User: The target is a DUF4440 domain-containing protein from Aquabacterium. Where does this minibinder sit on it?

Target: MHLSPMDDLLKTLSALELALHHPGSTLTFREFDALLHPDFHEVGKSGQAYSRAEVLNFLSLHPGPMPTAAHDLQVSLLTPGCALLTYRSVHLDTPEPLHVLRSSVWQMHEGHWRLRYHQGTVAFC

Starting binder: SEDEPTDAQLSFLASILGTSPDTVEEMREALKDDPEELMRKALKKASVGSNPSEQAAAKEKLEKARASGSDKAMYDALIEVLWSKR

Folding the sequences together gives this model.
Amino acid sequence: MHLSPMDDLLKTLSALELALHHPGSTLTFREFDALLHPDFHEVGKSGQAYSRAEVLNFLSLHPGPMPTAAHDLQVSLLTPGCALLTYRSVHLDTPEPLHVLRSSVWQMHEGHWRLRYHQGTVAFC
Amino acid sequence: SEDEPTDAQLSFLASILGTSPDTVEEMREALKDDPEELMRKALKKASVGSNPSEQAAAKEKLEKARASGSDKAMYDALIEVLWSKR
């Protein structure tokens, strides 16, 4: 038995998304750079925007495991070569676990899936 | 020694704080001598869009790093607090 096309896409994009959650231990600067679309930026759960250069610098300068876990990952193919990945991350480095709803837009660019946009929103339930 | 942040890391910290100190040498001196002002700036910036539980966790993380006496631990905690708002 093999996965459906959507199950394969979910597996692929989840692996790429999770690689960004564990920077440094498994990826080089070049590998992080290759995962980010040229027009990438993100908005954090605080509402602060971060540029591509800021995210790339953070990932490359701060290797090590992230104290987070991802749950409820889902993918939607919006058009060929453009997918929305949603999930809930749980941050384990606080006295109470913090849940953040995440959305990522992945876009096929020059033959590779690259992260185009990422946003987090604190979940209150 | 191995417990010190690199020049590239200090330059990055300066850029994401967006205020003084804004040079590598000034940032290194602040970490060594008295990081309390850096902590205050980081907590103020991180408080935007955060609740009291998140603010308390950030403060505890920075205080733990200060108590360690390690400049690298202090740097790591500052970055984590500032970047955790992602």

Advisor: The site spans a target helix bearing Phe58 and Leu61, strand residues Glu42, Tyr50 and Arg102, and loops around Lys45, His62 and Leu98. The binder meets it with helices 1, 4 and 5 and its terminal Arg86. All structures and binding effects here are computed, not measured.

User: Are the binder substitutions Gln9Glu, Phe12Ala and Tyr75Phe likely to make it stickier?

Advisor: No, likely about unchanged, so the starting design remains the current lead. Binder positions 9 and 75 lose hydrogen bonds to target Leu61 and His62, and the small Ala12 no longer reaches target Phe58 or His62. The binder shifts, bringing its Ile16 against target Asn57, which may partly compensate.

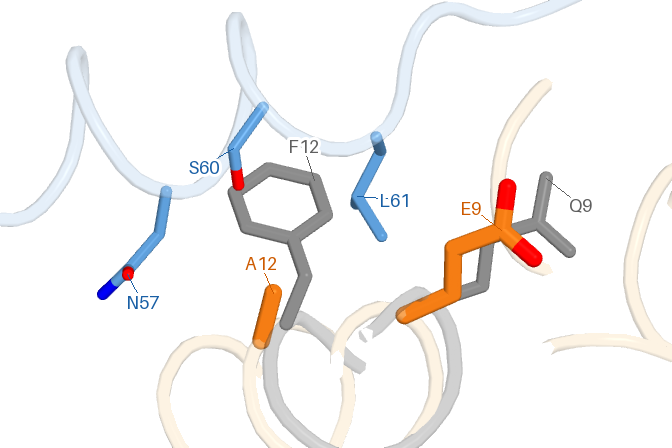
Phe12Ala and Gln9Glu near target Asn57 and Leu61, with the old binder overlaid on the new pose, old side chains gray, new ones orange and target residues blue. Dashes in these pictures mark polar contacts in a single prediction; the text goes by what most predictions agree on, which may be fewer bonds.

User: In which direction do Phe12Val, Tyr75Gln and Trp83Ile push binding?

Advisor: Sharply downward, in the prediction. No reliable bound arrangement emerges. Three aromatic side chains that covered the target around Phe58 and His62 go together, so lost packing is plausible, but no single substitution can be blamed.

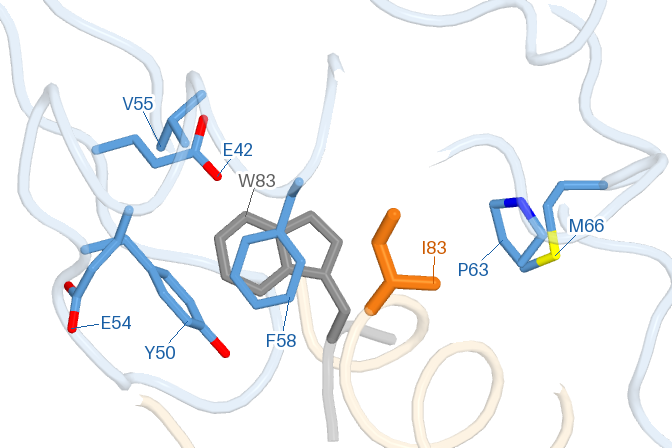
Trp83Ile with target Tyr50, Val55 and Phe58.

User: How does Trp83Tyr alone alter the way the binder recognises the target?

Advisor: Predicted recognition worsens. The tryptophan on helix 5 lies against target Tyr50, Val55 and Phe58, whereas the tyrosine variant cannot be placed with confidence. A smaller ring with a polar hydroxyl probably covers this hydrophobic patch less well.

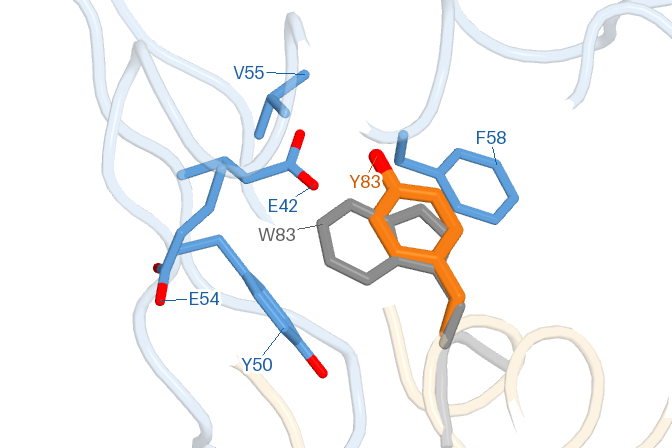
Trp83Tyr beside target Tyr50, Val55 and Phe58.

User: Do Glu54Asp, Lys61Glu and Tyr75Gln undermine what the current lead does well?

Advisor: Yes, they are predicted to undermine it badly. The binder's placement becomes uncertain. Its Lys61, on helix 4, forms a salt bridge with target Asp93, which glutamate might repel. Contacts with target Leu98 and His62 are also at stake.

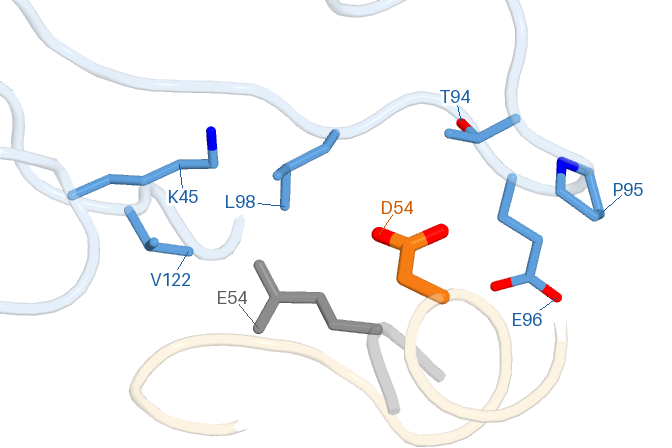
Binder Glu54Asp near target Thr94 and Leu98.

User: How does a variant with Val48Ala, Glu54Lys and Trp83His compare with the current lead in affinity?

Advisor: It is predicted to fall far short. It finds no dependable fit. Binder Val48 only grazes target Ser46, so losing the large tryptophan ring or reversing the charge beside target Leu98 seems a likelier cause.

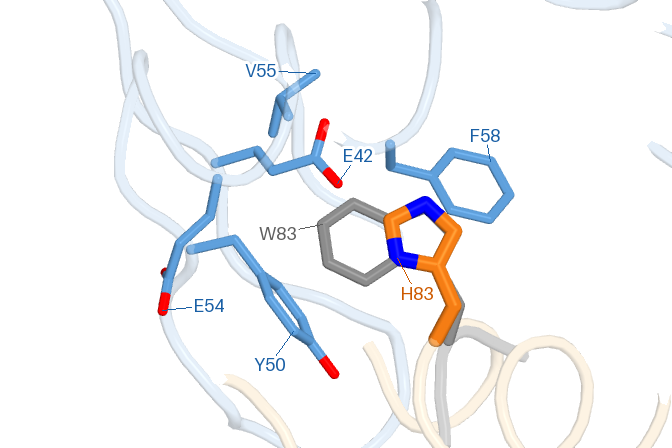
Trp83His overlaid on the earlier pose, with target Tyr50, Val55 and Phe58.

User: Are Ala8Trp, Lys61Arg and Trp83Ile likely to make the binder stickier?

Advisor: No, likely far less sticky. The complex is too uncertain to read new contacts. Arginine preserves the charge facing target Asp93, but binder Trp83 is gone again, and added bulk at position 8 might crowd target Leu61.

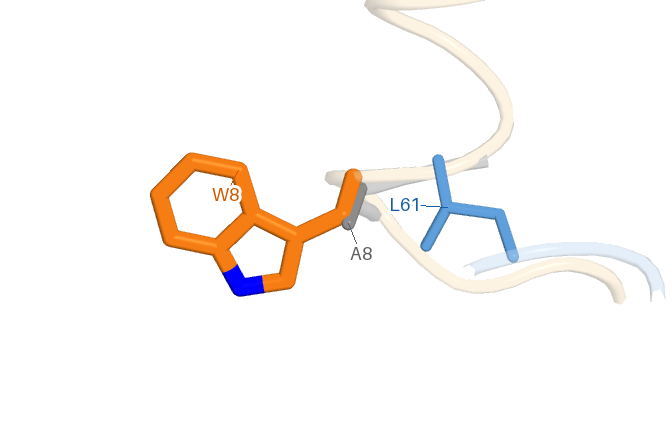
Ala8Trp overlaid on the earlier pose, beside target Leu61.

User: Which way do Gln9Arg, Glu60Arg and Arg86Glu push binding?

Advisor: Steeply downward, as modelled. No clear binding mode remains. Binder Glu60 has no steady partner, but Gln9 hydrogen-bonds to target Leu61, and Arg86 pairs with target Glu42. Glutamate at 86 would plausibly turn that attraction into repulsion.

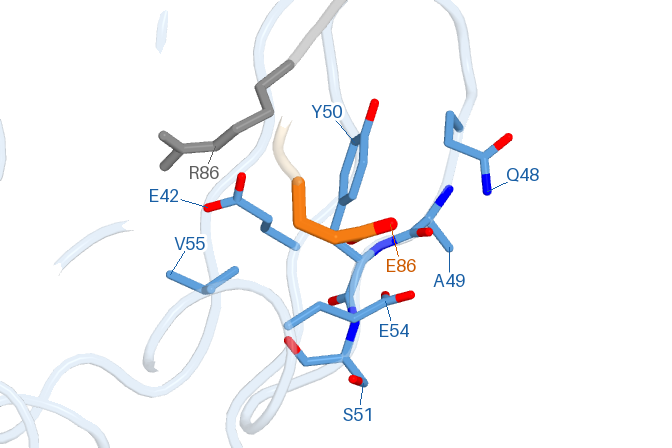
Arg86Glu overlaid on the earlier pose, near target Glu42 and Tyr50.

User: How do Phe12Tyr, Glu54Asn and Ile79Thr alter recognition?

Advisor: Predicted recognition worsens greatly. The binder has no convincing position. Its Phe12 and Ile79 both rest on target Phe58 and His62, where added hydroxyls may be costly to bury, though the substitution at 54 could contribute too.

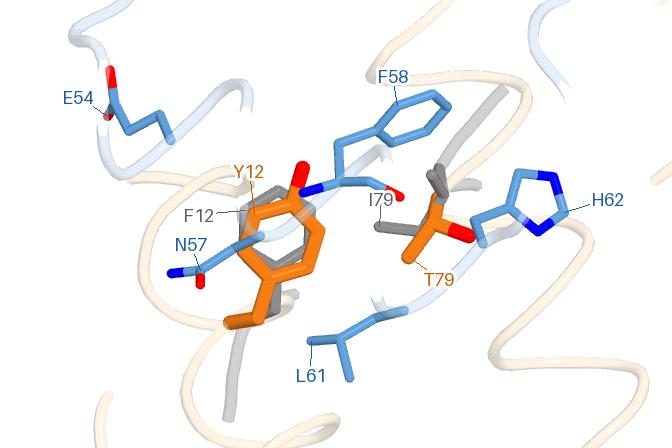
Phe12Tyr and Ile79Thr around target Phe58, Leu61 and His62.

User: Does Lys85Ala undermine the current lead?

Advisor: No, it builds on it with a large predicted gain, and this variant becomes the current lead. At the end of helix 5, alanine keeps one backbone hydrogen bond to target Ser46 while giving up others to Lys45 and Ser46. Elsewhere, binder Ile16 reaches target Tyr50, and binder Asn51 engages target Glu96 and Leu98. A compact, helix-favoring residue may let the binder settle better.

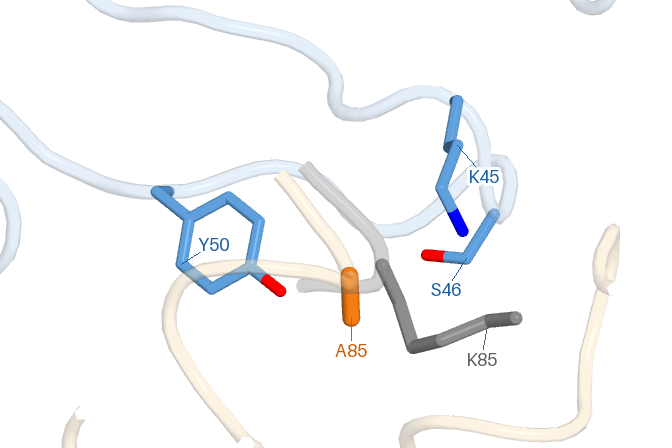
Lys85Ala with target Lys45, Ser46 and Tyr50.

User: How does adding Gln9Ile, Glu54Lys and Glu80Asp compare in affinity?

Advisor: It is expected to fall far short of the current lead. Binder Lys54 gains a salt bridge to target Asp93 but loses the glutamate's hydrogen bonds to target His91 and Leu98. Binder Ile9 still touches target Leu61, and Asp80 trades target Met66 for His62. Disturbed contacts around target Leu98 may outweigh the gains.

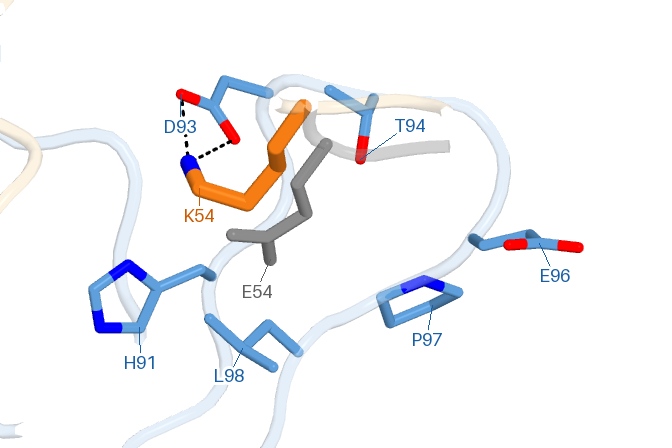
Binder Glu54Lys among target His91, Asp93, Thr94 and Leu98.

User: Is Ile16Gln likely to make the binder stickier?

Advisor: No, likely about the same, so it is not kept at this point. This helix 1 position stays against target Phe58 and exchanges contact with target Tyr50 for a hydrogen bond to target Glu54, apparently an even trade.

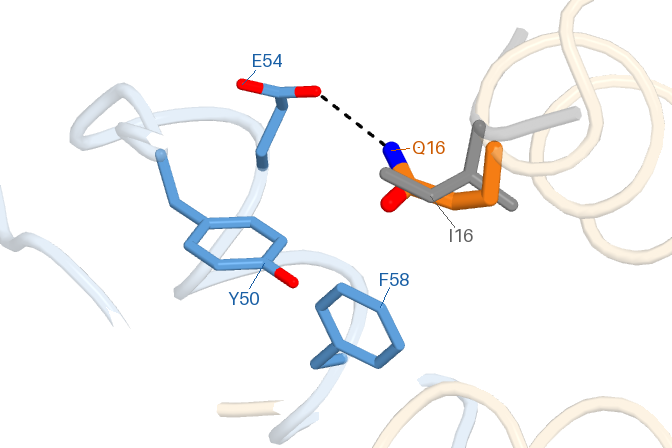
Ile16Gln with target Tyr50, Glu54 and Phe58.

User: In which direction do Gln9Asp, Glu54Leu and Arg86Phe push binding?

Advisor: Strongly downward, by prediction. No trustworthy complex results. Leucine cannot make the glutamate's side-chain hydrogen bonds, and phenylalanine cannot form a salt bridge with target Glu42. Either loss could matter.

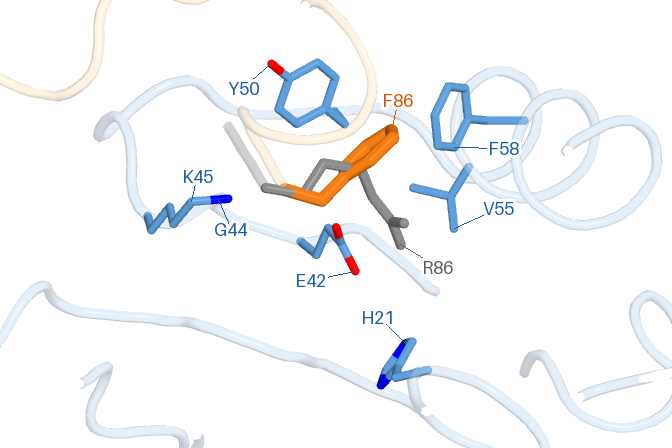
Arg86Phe near target Glu42, Tyr50 and Phe58.

User: What do Ile79Asn, Ser84Glu and Ala85Ile do to recognition?

Advisor: Modelled recognition worsens. Binder Asn79 stays by target His62, but the tail rearranges: Glu84 hydrogen-bonds to target Lys45, Ser46 and Tyr50, and Ile85 lies against target Tyr50 and Phe58. Binder Arg86 leaves target Lys45 and Tyr50 and pairs with target Glu17. That displacement may cost more than the new contacts repay.

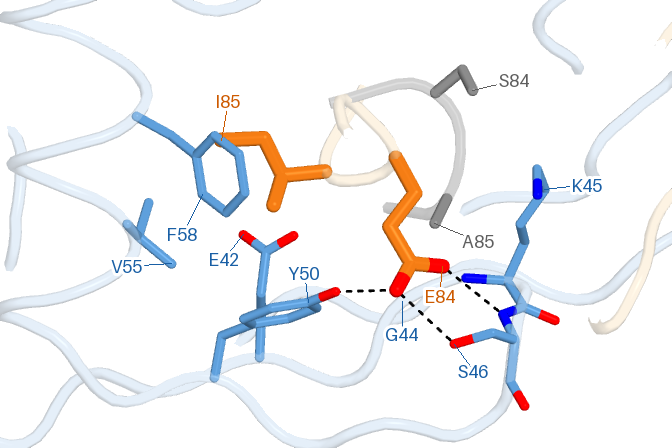
Ser84Glu and Ala85Ile with target Lys45, Ser46, Tyr50 and Phe58.

User: Do binder Lys45Tyr, Ser84Asp and Arg86Ala undermine the current lead?

Advisor: Yes, predicted binding suffers heavily. Binder Ala86 retains the backbone bond to target Lys45 but loses target Glu42, Phe58 and Arg102. New contacts from binder Tyr45 to target Tyr50, and Asp84 to target His91, apparently cannot compensate.

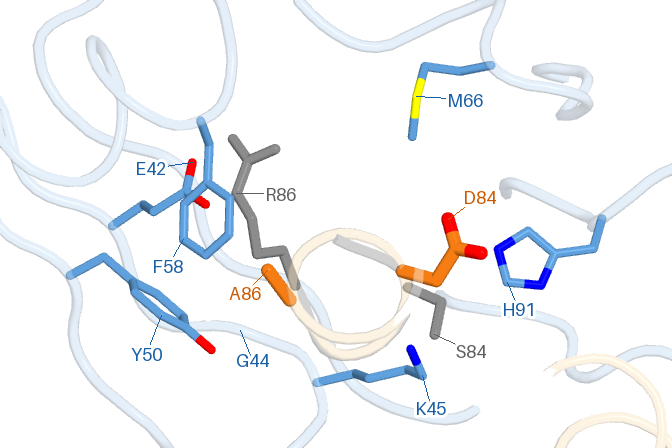
Arg86Ala and Ser84Asp with target Glu42, Lys45, Tyr50 and His91.

User: How does a variant with Ile16Gln, Ile79Leu and Glu80Asp compare in affinity?

Advisor: It is predicted to outperform the current lead, and takes its place. Binder Leu79 touches target Phe58 as well as His62, Asp80 leaves target Met66 to hydrogen-bond with His62, and Gln16 bonds to target Glu54. Since Ile16Gln alone is neutral, the helix 5 pair may be responsible, but this trial does not separate them.

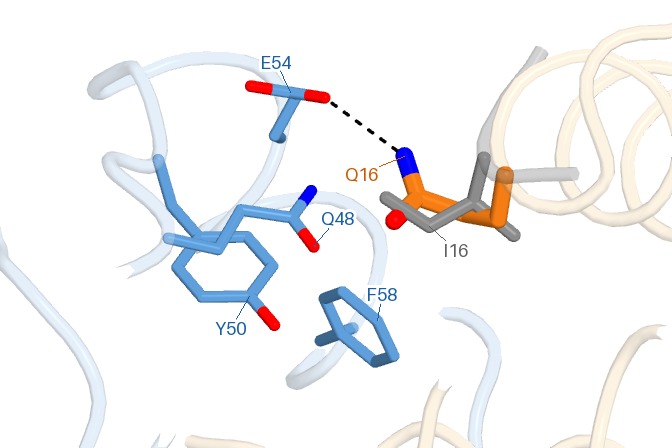
Ile16Gln near target Gln48, Tyr50, Glu54 and Phe58.

User: Is Asp33Glu likely to make the binder stickier?

Advisor: No, likely about unchanged, and it is not carried forward. This helix 2 position keeps its charge and makes no lasting contact with the target either way.

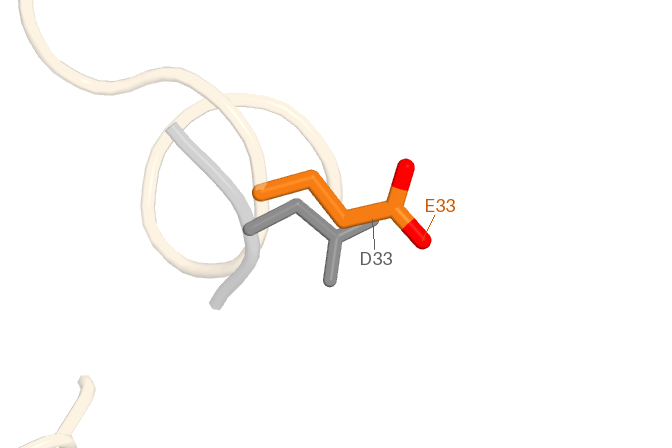
Asp33Glu, with no target residue close enough to draw.

User: Which way does Ala85Gly push binding?

Advisor: Downward, in the prediction. The backbone bonds to target Lys45 and Ser46, present again in the current lead, survive. Binder Gln16 loses target Glu54 and Phe58, while binder Asp76 and Trp83 gain contacts. These mixed changes do not settle the cause, but glycine's flexibility may loosen the helix end.

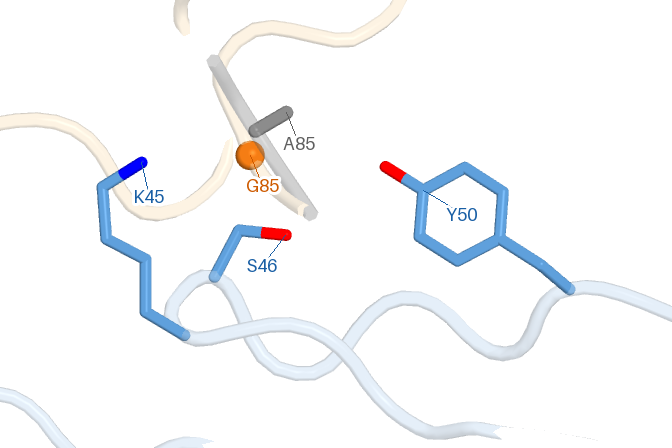
Ala85Gly with target Lys45, Ser46 and Tyr50.

User: Which design comes out best overall?

Advisor: The one carrying Ile16Gln, Ile79Leu, Glu80Asp and Lys85Ala, which is predicted to bind far better than the start.

Final binder: SEDEPTDAQLSFLASQLGTSPDTVEEMREALKDDPEELMRKALKKASVGSNPSEQAAAKEKLEKARASGSDKAMYDALLDVLWSAR

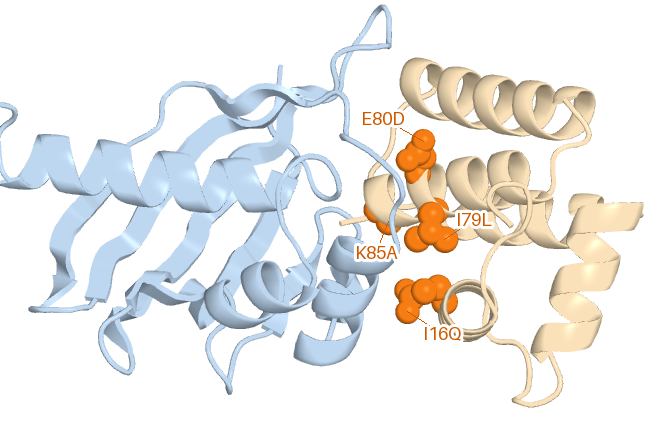
The final complex, with the target pale blue, the binder pale orange and side chains that differ from the start as orange spheres.

User: What does this target want from a binder?

Advisor: The predictions favor hydrophobic cover around target Phe58 and His62, supplied by binder Trp83, Leu79, Leu82 and Phe12, with Asp80 hydrogen-bonding alongside. They favor alanine at binder 85, whose backbone meets target Lys45 and Ser46, followed by arginine to pair with target Glu42. Near target Glu96 and Leu98, they favor the polar binder residues Asn51, Ser53 and Glu54. Helix 1 seems more forgiving: position 16 accepts isoleucine or glutamine, and one combination tolerates alanine at 12.

Single substitutions argue against tyrosine at binder 83 and glycine or lysine at 85. The predictions also disfavor every variant that replaces binder Glu54 or Arg86, or puts a polar residue at 79, although that evidence comes only from combined substitutions.